Scientist: How does a nanobody grip a mostly helical surface that mixes acidic, basic and aromatic side chains? That is the problem posed by this site on the cation transport regulator ChaB.

The target sequence: MNVPYQIPGRAPDEDRSQNVSSYWRERFTEEPYYTEGDRYEDYESAYLVGHEARIRENARAYDQVEAELHRDWEAKRGTDGLSWSKARHAVKRAWENAADFVSGDSKPKP

The starting nanobody: QVQLQESGGGLVQAGGSLRLSCAASGSISSNADMGWYRQAPGKQREFVAISYGGRTVYAGSVKGRFTISRDNAKNTVYLQMNSLEPEDTAVYYCNVDVDYREYWGQGTQVTVSA

The predicted pose of the binder on its target:
């Protein structure tokens, strides 16, 4: 019953961003694109981008949106962000994982 | 290991054209990401173009003037640069991502004179 699909204590966008970041911080080292020595801080924005893009997008598949995400990434990554070739793996994984949040599942699983 | 060999840079007058090549040696799959970045003196390296998954993507500043292409049989990516402007002056770097590993070439200088 009682809220198996809800994320408790969630205020709007701020809590969602914190939960997304907490989820990936605990798991990013298990991903195939992880390289020994990578820091979570280098990946965090990619995970947020992928998750938030999925939340905003209802109808199009990732392949139809990826070029837009790439342009946004290069415009925003600043002086020290990951190249798209590296970041796109994390963006895509977070997009796929976010489907559970859109469908109402309480937490996505890898 | 993957080794990258860029070629095709040089000096050209504004309005001219150059074609860059980057050949990857070693074992790579046809699914590798292959692309180009550039760095002007005193500026950060910026994205130019990439080919991956059957698609191509361009930075806004070069769209319509530059064309990326690849020959998967030769593990080579090309950048055709037309209508060159002095702002295109930079070292151009080949970038390849194979099996989640990123490789960079040594760079080739492109200088566009007014």
């Amino acid at each position: 019953m009682n809220v198996p699909y809800q994320i408790p204590g969630r205020a709007p966008d701020e809590d969602r961003s914190q939960n997304v970041s907490s989820y990936w911080r605990e798991r990013f080292t298990e991903e195939p694109y992880y390289t020994e020595g990578d820091r979570y801080e280098d990946y965090e924005s990619a995970y947020l981008v992928g998750h938030e893009a999925r939340i905003r997008e209802n109808a199009r598949a990732y392949d139809q949106v990826e070029a837009e995400l790439h342009r946004d990434w290069e415009a925003k990554r600043g002086t020290d962000g990951l190249s798209w070739s590296k970041a796109r793996h994390a963006v895509k994984r977070a997009w796929e994982n976010a489907a559970d949040f859109v469908s109402g599942d309480s937490k996505p699983k890898p | 290991q993957v080794q990258l060999q860029e070629s095709g840079g040089g000096l050209v007058q504004a309005g001219g054209s150059l074609r860059l090549s980057c050949a990857a040696s070693g074992s790579i799959s046809s699914n590798a990401d292959m692309g180009w970045y550039r760095q002007a003196p005193g500026k950060q390296r910026e994205f130019v173009a990439i080919s991956y998954g059957g698609r191509t993507v361009y930075a806004g500043s070069v769209k319509g003037r530059f064309t990326i292409s690849r020959d998967n049989a030769k593990n080579t990516v090309y950048l055709q640069m037309n209508s060159l402007e002095p702002e295109d002056t930079a070292v151009y770097y080949c970038n390849v991502d194979v099996d989640y590993r990123e490789y960079w070439g040594q760079g080739t200088q492109v200088t566009v004179s007014a």

Colleague: It has to complement the charges while packing against the rings. Every structure and binding effect here is computed, not measured. Nanobody numbering simply runs along the chain, and each mutant is compared with the template, the best design so far.

Scientist: Take R55Q+V57S+R101Y. In the binder's CDR2, Arg55 salt-bridges target Glu66 and hydrogen-bonds to the Asp63 backbone, while Val57 rests on His70. In CDR3, Arg101 grazes target Thr35. Is this a predicted improvement?

Colleague: No, a regression, and the modelled pose is unreliable. Removing a positive charge beside the target's acids is a plausible cause.

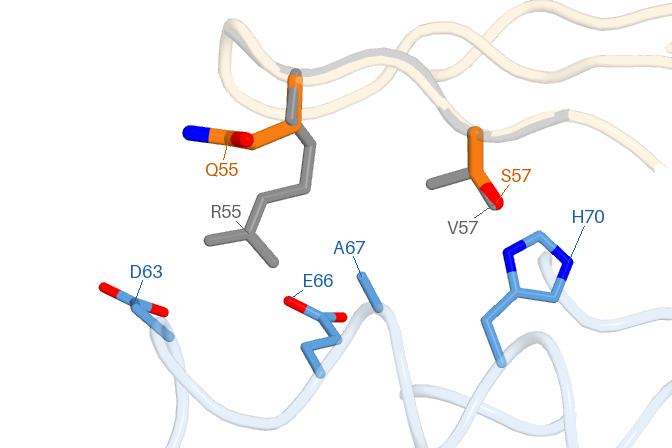
R55Q and V57S overlaid on the template's pose near target Asp63, Glu66 and His70, with old side chains gray, new ones orange and target residues blue. Only one of the repeated predictions is pictured each time, with dashes for its possible hydrogen bonds; some don't hold up in repeat predictions, and the text doesn't count them.

Scientist: In D33P+Y52R+E102G, CDR1's Asp33 pairs with target Arg88. Binder Tyr52 hydrogen-bonds to Glu66 and Trp84 and packs against them and Arg88; binder Glu102 hydrogen-bonds to Ser83. Is this predicted to be the better binder?

Colleague: No, far worse, with no dependable placement. Target Arg88 would lose its acidic partner and face another arginine, which may repel it.

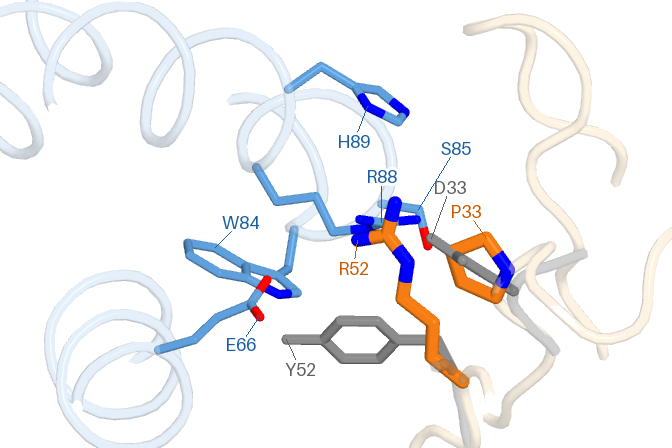
Y52R and D33P overlaid on the template's pose near target Glu66, Trp84 and Arg88.

Scientist: Binder Asn95 hydrogen-bonds to target Ser85, and Glu102 to Ser83. Which way would N95D+E102D move binding?

Colleague: Downward, in the prediction, and the contacts become uncertain. Aspartate at 95 cannot donate a side-chain hydrogen bond and adds charge, which might matter, but neither swap is isolated.

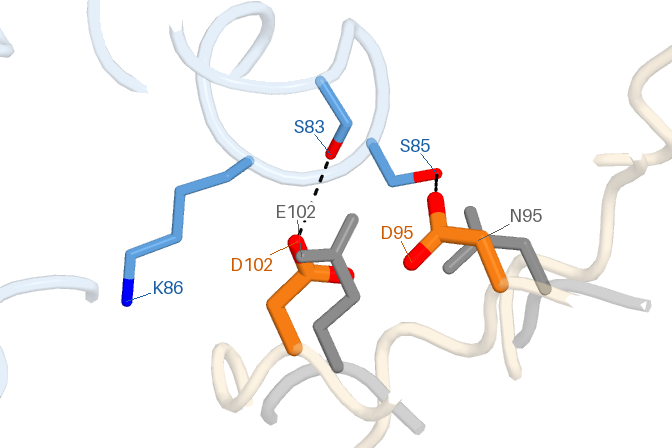
E102D and N95D beside target Ser83, Ser85 and Lys86.

Scientist: CDR3's Tyr100 lies against target Pro32, Tyr33 and His89, with Arg101 brushing Thr35. Would you keep or drop Y100V+R101W?

Colleague: Drop it; predicted binding suffers badly, and no clear pose emerges. Valine is probably too short to span those rings.

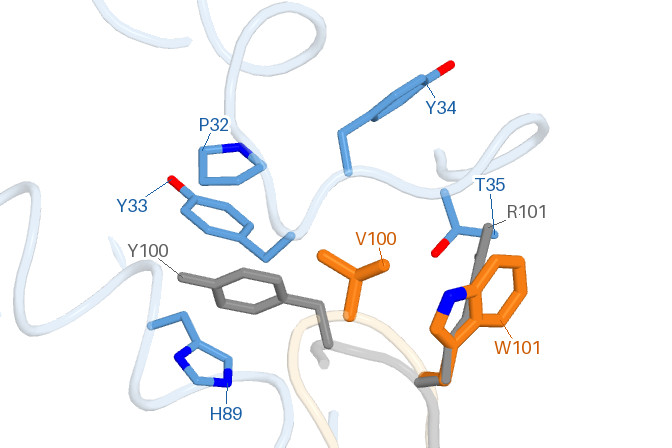
Y100V and R101W overlaid on the template's pose near target Pro32, Tyr33, Thr35 and His89.

Scientist: Y100E+R101T+E102Q alters those same contacts, plus the bond to target Ser83. Is the effect on affinity positive, negative or null?

Colleague: Computed as strongly negative, without a trustworthy complex. A carboxylate is presumably a poor substitute for an aromatic face.

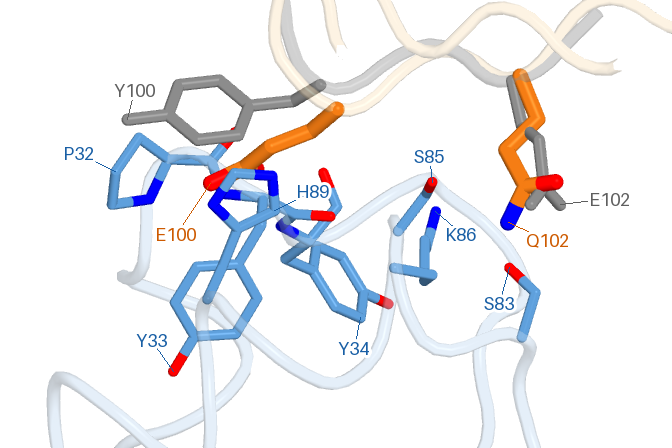
Y100E and E102Q overlaid on the template's pose near target Tyr33, Ser83 and His89.

Scientist: How would binding shift with D33E+Y52T+D97K? Binder Asp33 and Tyr52 both meet target Arg88, and CDR3's Asp97 sits against Ser85.

Colleague: It is expected to weaken sharply, leaving the pose unresolved. Threonine lacks tyrosine's reach, and the lysine would approach target Lys86 and Arg88; either could hurt.

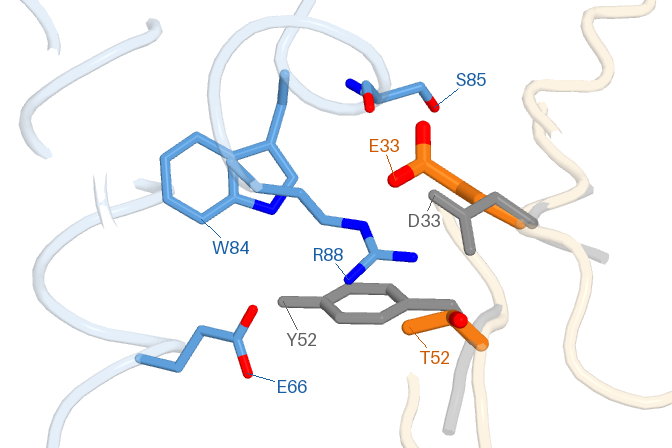
Y52T and D33E overlaid on the template's pose near target Glu66, Trp84 and Arg88.

Scientist: D33G+Y52P+Y100H replaces the partner of target Arg88 and the tyrosines against Trp84 and His89. Is it an improvement?

Colleague: No, a large predicted regression, with no convincing fit. Glycine and proline cannot reproduce the old side-chain bonds, so histidine's share is unclear.

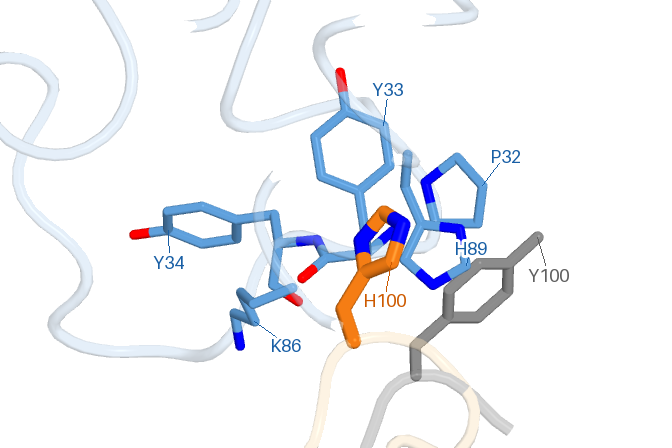
Y100H overlaid on the template's pose near target Pro32, Tyr33 and His89.

Scientist: Binder Ile50, in CDR2, touches target His70, and Tyr100 covers the patch around Pro32. Is I50L+Y100M predicted to bind better?

Colleague: No, much worse, and its position is uncertain. Both replacements are hydrophobic, which suggests that shape matters as well as greasiness.

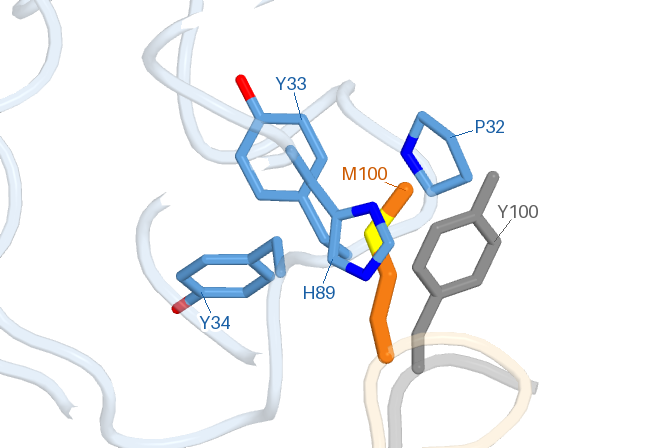
Y100M overlaid on the template's pose near target Pro32, Tyr33 and His89.

Scientist: Y52F+Y100R changes the tyrosines facing target Trp84 and His89. Where does it move binding?

Colleague: Downward, by prediction, with contacts too uncertain to read. Phenylalanine lacks the hydroxyl that can bond to target Glu66 and Trp84, and arginine may pack less well than a ring.

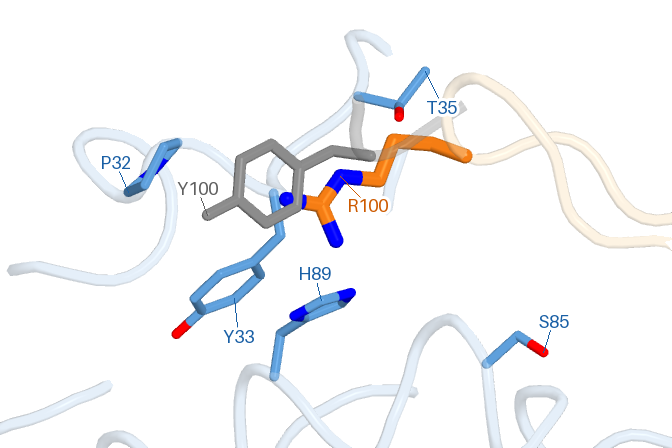
Y100R beside target Pro32, Tyr33 and His89.

Scientist: Binder Ile50 and Val57 both lean on target His70, and Tyr100 on His89 and its neighbours. Keep or drop I50L+V57I+Y100H?

Colleague: Drop it; modelled binding suffers and the pose is doubtful. Histidine's smaller ring may cover less, or the reshaped side chains may fit His70 poorly.

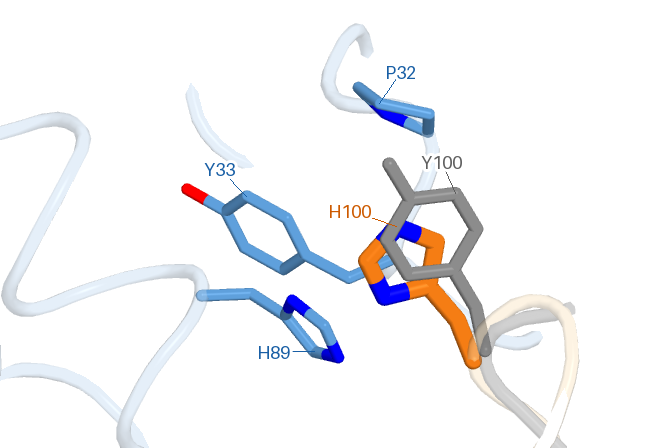
Y100H overlaid on the template's pose near target Pro32, Tyr33 and His89.

Scientist: R55K+R101T+E102Y changes the residues meeting target Asp63 and Glu66, Thr35, and Ser83. What sign does the effect take?

Colleague: Negative, heavily so in the prediction, with no settled pose. Lysine preserves the charge at 55, so I suspect the CDR3 swaps, perhaps the bulky ring beside Ser83.

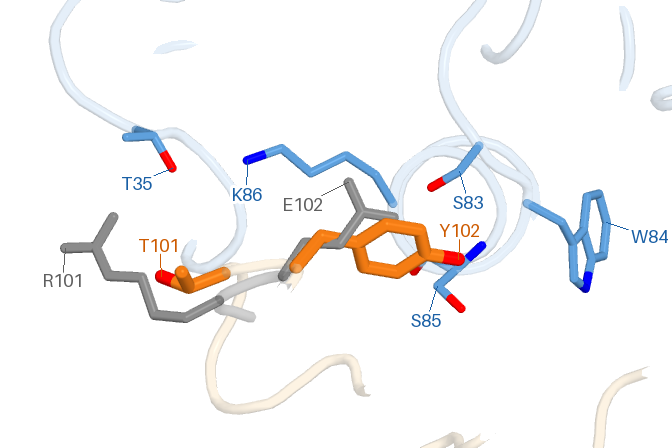
E102Y and R101T overlaid on the template's pose near target Thr35, Ser83 and Lys86.

Scientist: With binder Asp33 paired to target Arg88 and Asp97 against Ser85, how would D33R+D97Y shift binding?

Colleague: It is predicted to weaken greatly, and the binder cannot be placed reliably. Arginine would turn attraction into repulsion, and tyrosine may crowd Ser85.

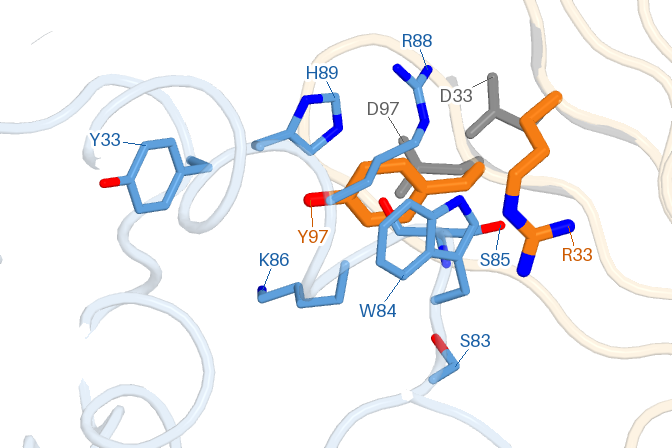
D97Y and D33R overlaid on the template's pose near target Ser85, Arg88 and His89.

Scientist: Next is A32S+V57N+D97N. CDR1's Ala32 has no lasting target contact, Val57 packs against His70, and Asp97 against Ser85. Is this an improvement?

Colleague: Yes, a predicted improvement, and it becomes the template. Binder Asn57 hydrogen-bonds to target His70, Asn97 bonds to the Ser85 backbone, and Ile50 gains contact with Ser85. Ser32 makes no steady contact. The amides seem to suit these polar partners, though the credit cannot be divided.

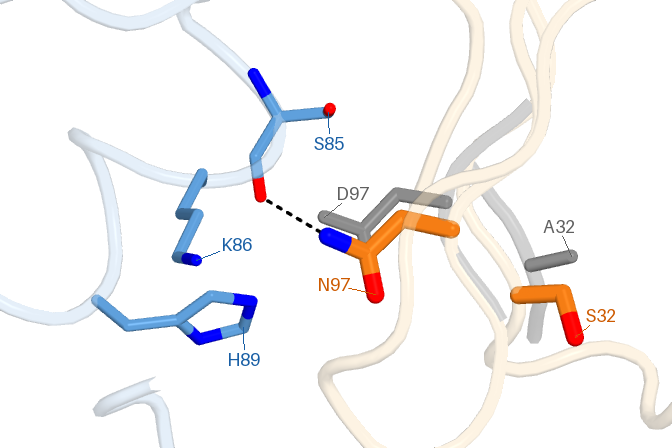
D97N and A32S, shown with target Ser85, Lys86 and His89.

Scientist: On this template, CDR1's Asn31 has no steady partner, Arg55 salt-bridges target Asp63 and Glu66, and Tyr100 still meets Pro32, Tyr33 and His89. Is N31Y+R55L+Y100H predicted to be better?

Colleague: No, far worse, with no credible pose. Leucine cannot pair with acids, which probably compounds the loss of Tyr100.

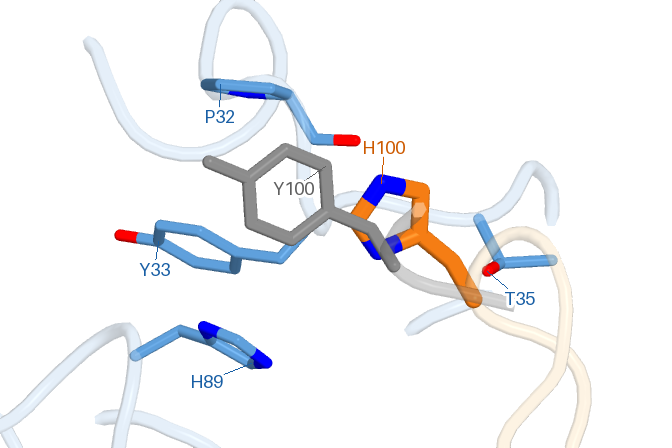
Y100H beside target Pro32, Tyr33 and His89.

Scientist: CDR2's Gly53 makes no stable contact, while Arg55 holds those target acids. In what direction would G53D+R55K move binding?

Colleague: Upward, in the prediction, so this is the new template. Binder Asp53 forms a salt bridge with target Arg88. Lys55 keeps the bridges to Asp63 and Glu66, though arginine's backbone bond and packing disappear, as does framework Gln44's contact with target Thr79. The added charge pair is the likeliest benefit.

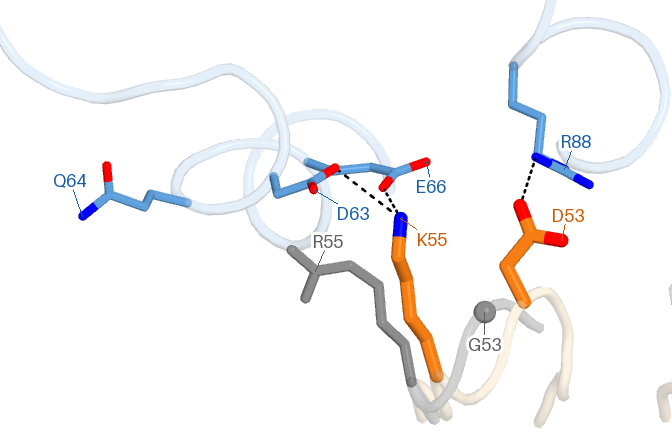
R55K and G53D beside target Asp63, Glu66 and Arg88.

Scientist: Binder Asn31 and CDR3's Asp99 lack steady partners, and Glu102 bonds to target Ser83. Would you keep N31L+D99N+E102D?

Colleague: Keep it as the template; predicted binding improves. Asp102 retains the Ser83 bond, while Leu31 and Asn99 make no lasting contact. Binder Asp33 gains a hydrogen bond to target Ser85, Ile50 meets Trp84, and Gln44 returns to Thr79. The swapped residues' own contacts do not explain the gain. It does suggest that N95D was the liability when paired with E102D.

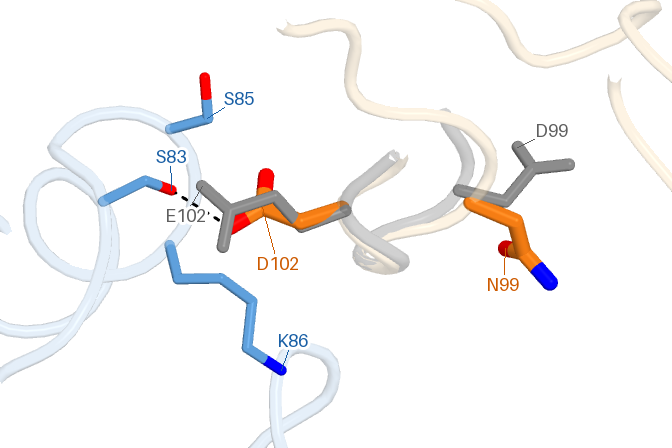
E102D and D99N, shown with target Ser83, Ser85 and Lys86.

Scientist: Now binder Asp33 engages target Ser85 and Arg88, Asn57 touches Ala67 and bonds to His70, and Asp102 bonds to Ser83. Is D33E+N57H+D102K positive, negative or null?

Colleague: Strongly negative in the model, with the pose in doubt. Longer or bulkier side chains may misalign those bonds, and the lysine could be repelled by target Lys86.

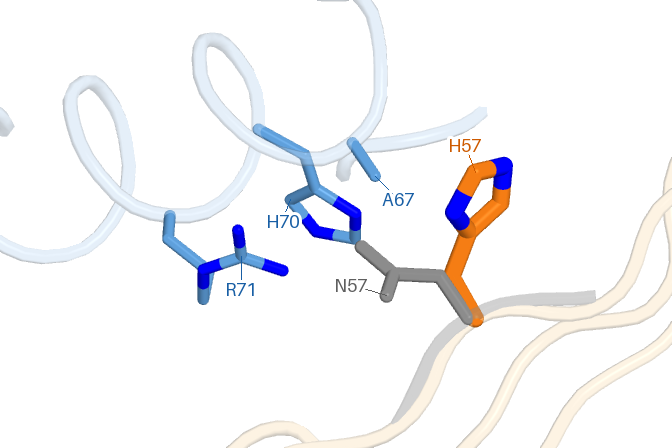
N57H overlaid on the template's pose near target Ala67, His70 and Arg71.

Scientist: Binder Tyr52 nestles among target Glu66, Trp84 and Arg88, Arg101 skims Thr35, and Asp102 holds Ser83. How would Y52E+R101K+D102P shift binding?

Colleague: It is expected to weaken severely, with no reliable arrangement. Glutamate would set like charge against Glu66, and proline has no side-chain partner to offer Ser83.

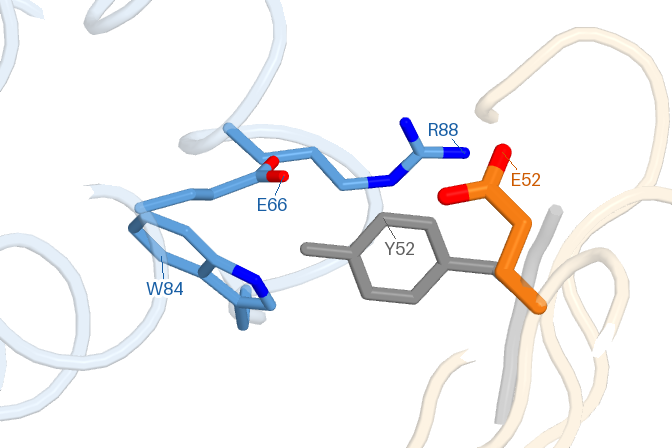
Y52E overlaid on the template's pose near target Glu66, Trp84 and Arg88.

Scientist: Which design is best overall?

Colleague: The one carrying N31L+A32S+G53D+R55K+V57N+D97N+D99N+E102D. It is predicted to bind far better than the start, with a confidently modelled interface.

Its sequence: QVQLQESGGGLVQAGGSLRLSCAASGSISSLSDMGWYRQAPGKQREFVAISYDGKTNYAGSVKGRFTISRDNAKNTVYLQMNSLEPEDTAVYYCNVNVNYRDYWGQGTQVTVSA

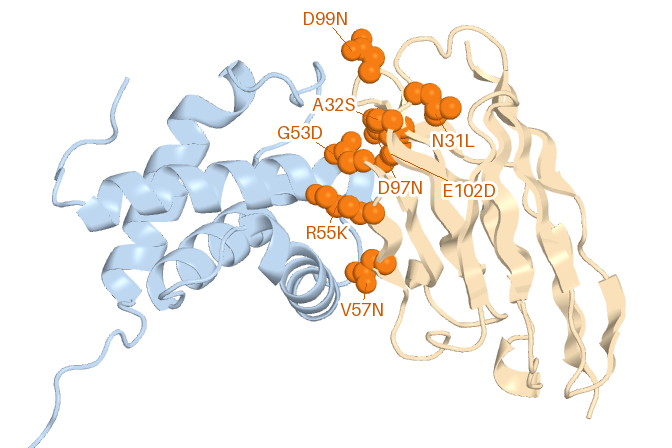
The final complex, with the target pale blue, the binder pale orange and side chains that differ from the start as orange spheres.

Scientist: What does this target want from a binder?

Colleague: The predictions favor matched charges: aspartates at binder positions 33 and 53 for target Arg88, a positive residue at 55 for Asp63 and Glu66, and an acid at 102 to bond with Ser83. They favor Tyr52 against target Glu66, Trp84 and Arg88, and Tyr100 against Pro32, Tyr33 and His89. Asparagines suit 57 and 97, beside His70 and Ser85. Binder Ile50 and framework Tyr37 meet Trp84, while framework Phe47 packs against His70 and Glu74.

They argue against replacing Tyr52 or Tyr100, removing the charge at 55, or putting positive or bulky residues at 33, 97 or 102. Binder Lys63 also remains close to target Arg71, a possible repulsion. Since every mutant combines swaps, each single-position preference is an inference.